The surface that this binder covers is mostly one helix of a response regulator from Caulobacteraceae. Alanine, leucine and phenylalanine side chains form a nonpolar strip along the helix, bordered by aspartate and glutamates. The binder is a helical miniprotein of 88 residues.

Target sequence: MRIPSILVIEDEALVALDLEFTLEEMGWSVAGSLGGVGQALAWLDREPCPDAALLDVNLGGETVFPVAKALAARRIPFAFATGYADMVARSDFSAAPTLIKPVDRDLLKQVLDGLLGKPAGAA

Starting binder: SSRRARRRLYRRLDKLFDVFLADPAFAPYAPEARELRRELRRAVEDAGELRRAVEDNLAAMLRIRREFPHSRLVALFLRISRRYLARS

The structures here are computed, so every effect on binding is a prediction rather than a measurement.

At the start, binder helix 1 sets K15 and L16 against target L17, while its R8 and R12 pair with target E24. Binder helix 4 covers target L14 with L73 and surrounds target F21 with L76, R79, I80 and R83. Each trial makes substitutions in the binder and is compared with the parent sequence, the best design so far.

Trial 1 makes K15->Y, replacing a lysine that lies against target L17. The variant ranks lower. The tyrosine meets target A13 instead, and although binder R12 and R72 gain contacts, the ring may fit this site less well than a flexible, positive chain.

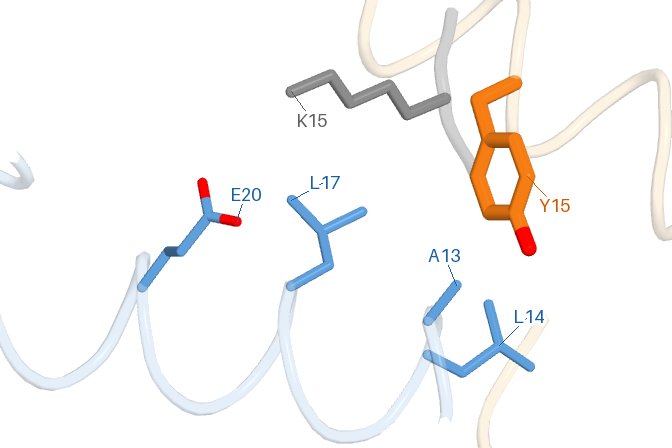
K15->Y near target A13, L14, L17 and E20, with the old side chain gray, the new one orange and target residues blue. Dashes in these pictures mark polar contacts in a single prediction; some don't hold up in repeat predictions, and the text doesn't count them.

Trial 2 combines R12->I + K15->L + R79->Y. Binder R12 touches target F21 and E24, and K15 touches target L17. Binder R79 forms salt bridges with target D18 and E25, hydrogen-bonds to T22 and leans on F21. The combination is predicted to impair binding severely, and no reliable bound arrangement emerges. Removing so much positive charge opposite an acidic surface is a plausible cause, though no single substitution can be blamed.

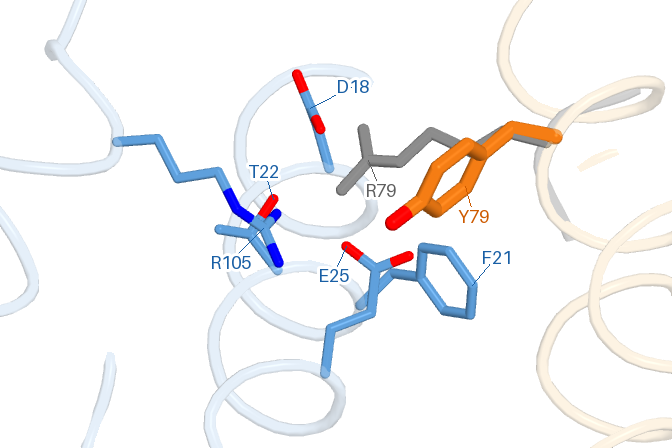
R79->Y overlaid on the parent's pose, with target D18, F21, T22, E25 and R105.

In trial 3, R83->H changes an arginine resting on target F21 and E25. This is predicted to improve binding, and H83 enters the parent sequence. Histidine keeps the F21 contact, perhaps because a compact ring settles readily against an aromatic neighbor.

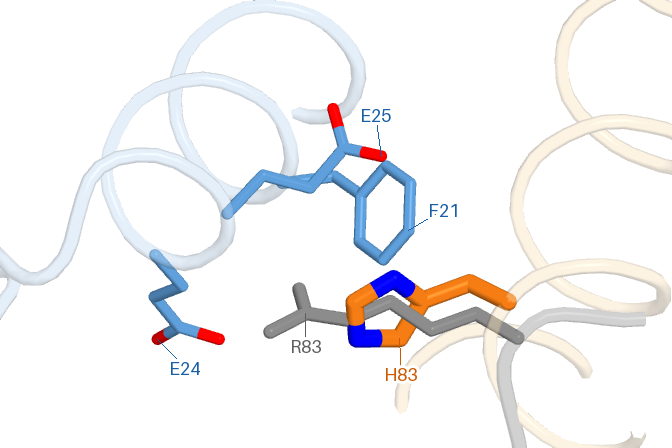
R83->H with target F21, E24 and E25.

Trial 4 tests R12->W + V19->L + R72->E. Binder R12 contacts target F21 and E24, V19 grazes target A13, and R72 pairs with target D18. The ranking hardly moves. Tryptophan lies on target F21 and E24, leucine covers A13 and L14, and glutamate only brushes L14. Added packing may offset the lost salt bridges. As with every tie, the parent sequence stays.

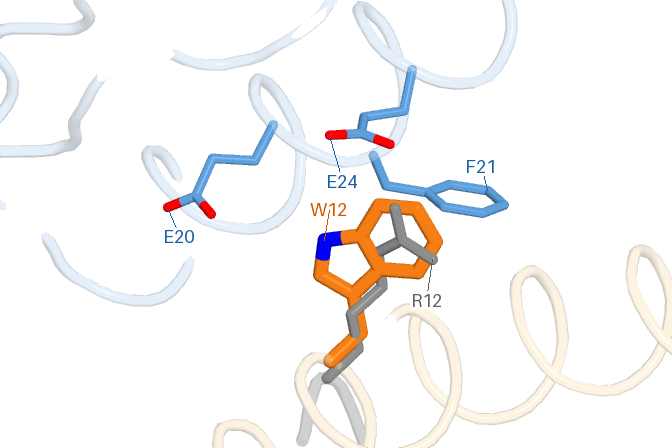
R12->W with target E20, F21 and E24.

Trial 5 makes R12->L alone, again replacing the arginine on target F21 and E24. It is predicted to be harmless, with no gain. Leucine sits against target E20 and F21, and binder R8 now packs against E24, suggesting that packing can stand in for this salt bridge.

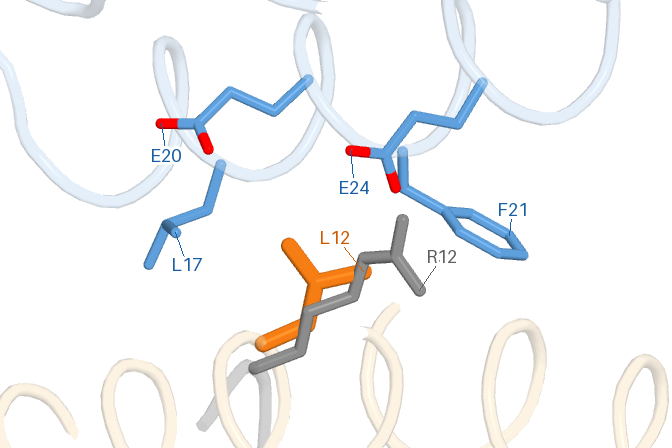
R12->L with target L17, E20, F21 and E24.

Trial 6, L16->F, enlarges a residue in contact with target L17. The substitution is predicted to be harmful. Phenylalanine scarcely reaches L17, and binder R72 loses its salt bridge to target D18, although K15 gains one to target E20. The rigid ring probably fits poorly and shifts the interface.

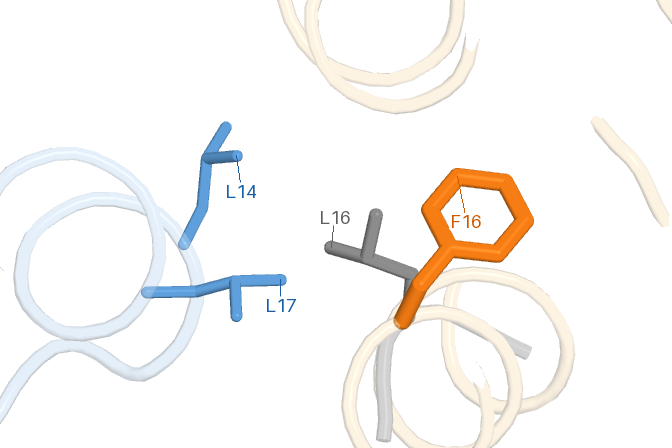
L16->F with target L14 and L17.

Trial 7 brings K15->T + L16->E + R72->K. The first two original residues touch target L17, and R72 pairs with target D18. This variant ranks far lower and cannot be placed on the target with confidence. A carboxylate beside nonpolar L17 is a reasonable suspect, but it is not tested alone.

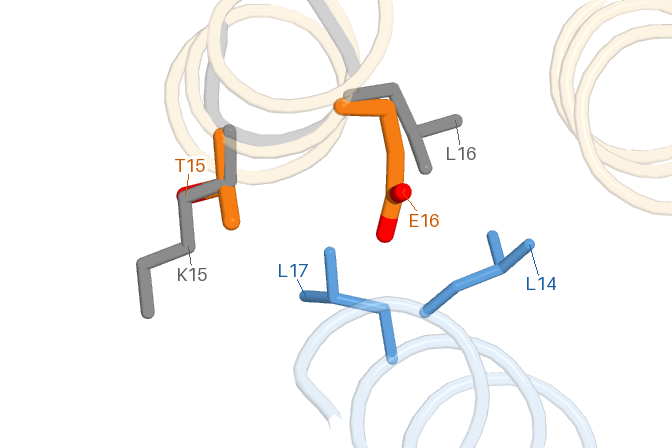
L16->E and K15->T overlaid on the parent's pose, with target L14 and L17.

Trial 8 makes R79->L, at the arginine that engages target D18, F21, T22 and E25 while lying near the like-charged R105. Binding is predicted to be greatly impaired. Leucine finds no lasting partner. Binder K15 also loses target L17 and binder L76 loses target D18, while R12 gains target L17 and E20. The arginine's polar network apparently positions the binder and outweighs any repulsion from R105.

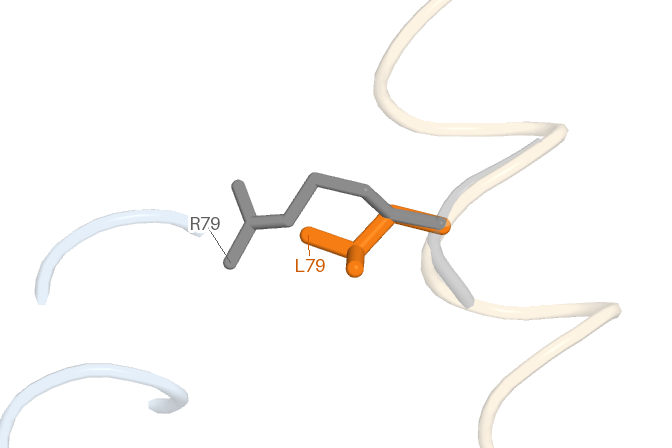
R79->L, with the parent binder overlaid on the variant's pose.

In trial 9, V19->I adds a carbon to a side chain that only skims target A13. The variant ranks higher, so I19 is carried forward. Isoleucine packs against target A13 and L14, and its extra reach likely buries more of this end of the nonpolar strip.

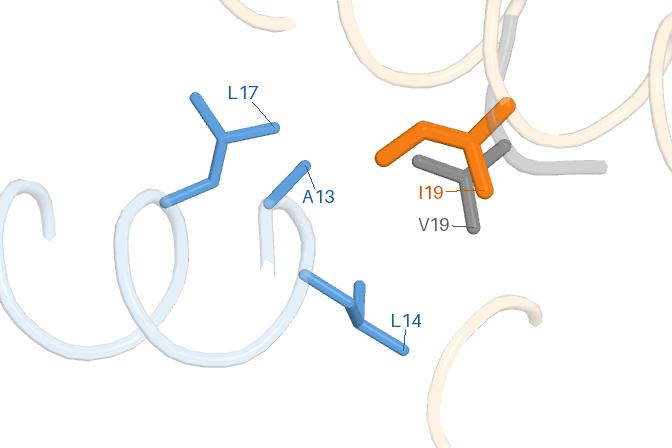
V19->I with target A13, L14 and L17.

Trial 10, L50->M, alters a helix 3 residue with no persistent target contact. The rank is essentially unchanged. Methionine makes no such contact either, as expected outside the interface.

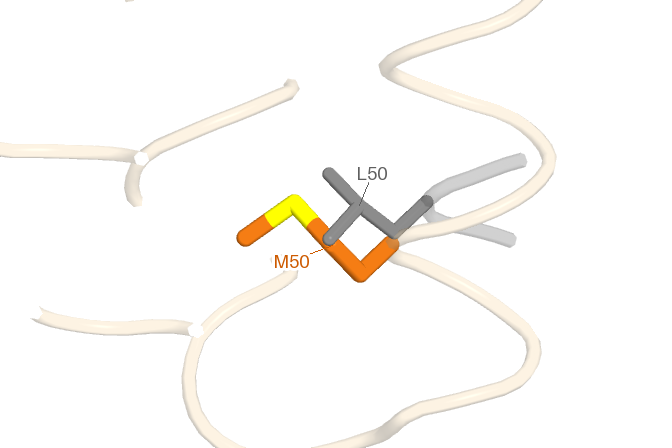
L50->M in binder helix 3.

Trial 11 joins L16->G + R72->P + H83->S. In the current parent sequence, L16 touches target L17, R72 grazes target L14 and V15, and H83 rests on target F21 and E25. Together the substitutions are predicted to be neutral. Glycine and serine keep only faint contacts, but proline meets target L14, and binder R8 and R12 add packing against target E24, L17 and E20. Gains and losses may cancel.

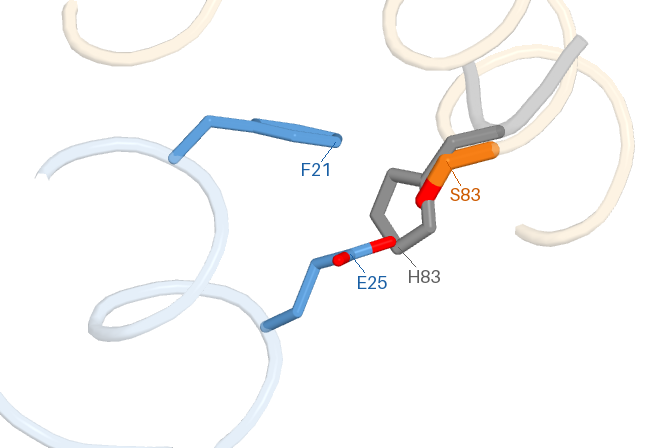
H83->S with target F21 and E25.

Trial 12 applies R12->A + K15->G + I19->M to residues that respectively contact target F21 and E24, L17, and A13 and L14. The set is predicted to be very harmful, leaving no dependable model of the complex. Shortening neighboring side chains may strip helix 1 of much of its hold.

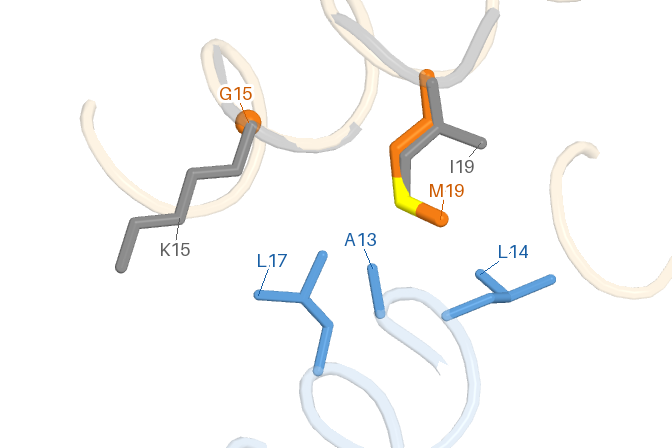
I19->M and K15->G overlaid on the parent's pose, with target A13, L14 and L17.

Trial 13 isolates R12->A, at the arginine touching target F21 and E24. It ranks far below the parent sequence. Alanine makes no stable target contact, which could account for much of trial 12. Since leucine is tolerated, position 12 seems to need reach more than charge.

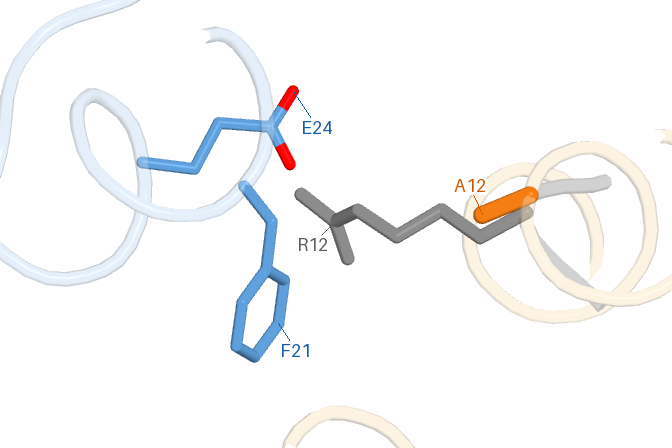
R12->A with target F21 and E24.

Trial 14 combines R12->N + L16->G + H83->F. Beforehand, R12 contacts target F21 and E24, L16 contacts target L17, and H83 contacts target F21 and E25. The combination is predicted to be helpful and becomes the parent sequence. Asparagine lies against target L17 and hydrogen-bonds to E24, glycine just brushes L17, and phenylalanine covers F21 and E25. Binder R11 gains salt bridges to target E20 and E24, and binder R8 packs against E24. Smaller side chains may let helix 1 settle differently, but the credit belongs to the group.

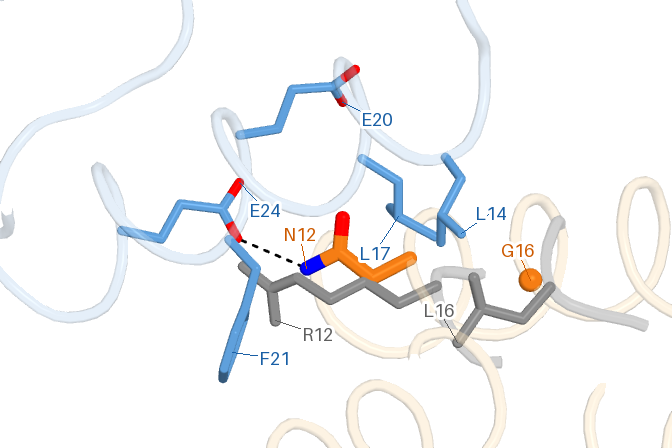
R12->N and L16->G with target L14, L17, E20, F21 and E24.

Trial 15 tests R8->E + R11->Y + F83->Y. Binder R8 rests on target E24, R11 pairs with target E20 and E24, and F83 covers target F21 and E25. The result ranks much lower, with no trustworthy placement of the binder. Losing positive charges and adding a negative one near the target's glutamates is a likely reason, though the new hydroxyl at position 83 may contribute.

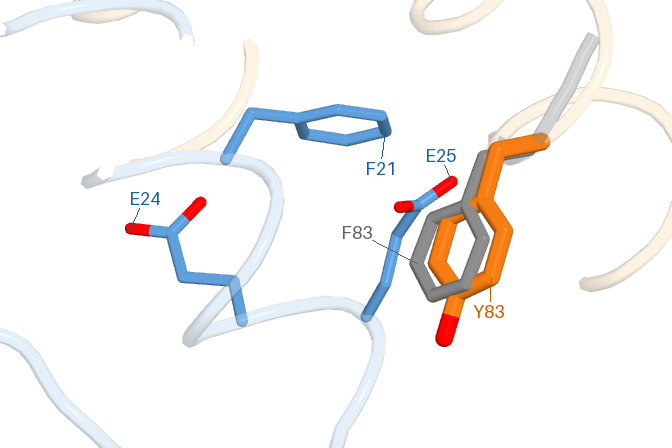
F83->Y overlaid on the parent's pose, with target F21, E24 and E25.

Trial 16 makes I80->M, where isoleucine touches target F21. Predicted binding stays about level. Methionine reaches target L17 as well as F21, and the contacts do not explain why this brings no gain.

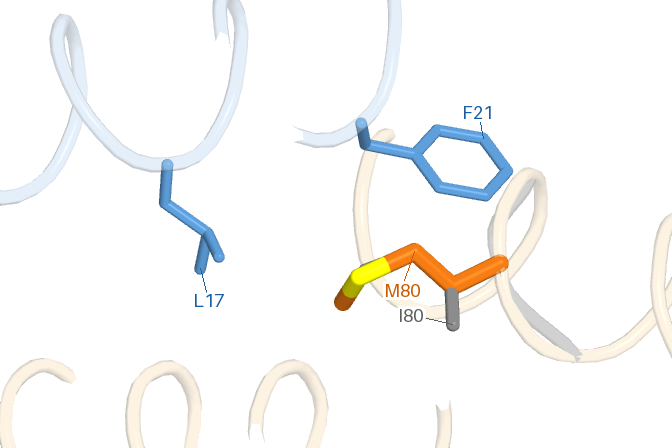
I80->M with target L17 and F21.

The best design overall comes from trial 14. It carries R12->N + L16->G + V19->I + R83->F relative to the start, and ranks far higher in predicted binding.

Final binder: SSRRARRRLYRNLDKGFDIFLADPAFAPYAPEARELRRELRRAVEDAGELRRAVEDNLAAMLRIRREFPHSRLVALFLRISRFYLARS

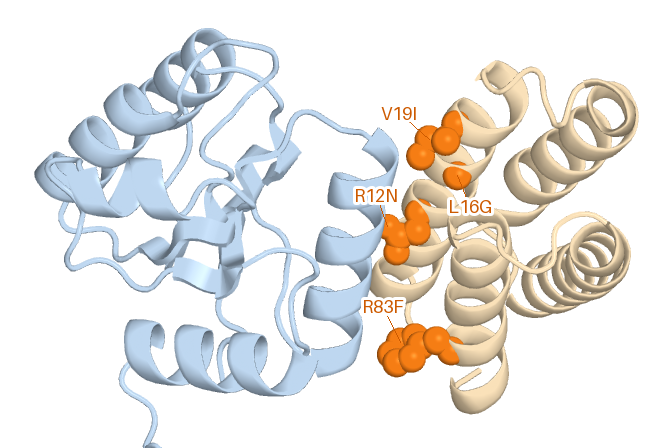
The final complex, with the target pale blue, the binder pale orange and side chains that differ from the start as orange spheres.

The predictions favor a binder that covers this target's nonpolar strip and meets its acidic border with positive charge. On binder helix 4, that means arginine at 79 for target D18, T22 and E25, supported by R72 at D18. Nonpolar side chains at binder positions 73, 76 and 80 cover target L14, L17 and F21, and a ring at 83 suits F21. On helix 1, the predictions favor isoleucine at 19 for target A13 and L14, positive residues at 8, 11 and 15 near target E20 and E24, and a side chain at 12 long enough to pack or hydrogen-bond. Binder position 16 can be as small as glycine, at least in the combinations tried. The things to avoid in the binder are leucine at 79, alanine at 12, bulky aromatics at 15 or 16 and, less certainly, acidic residues at 8 or 16.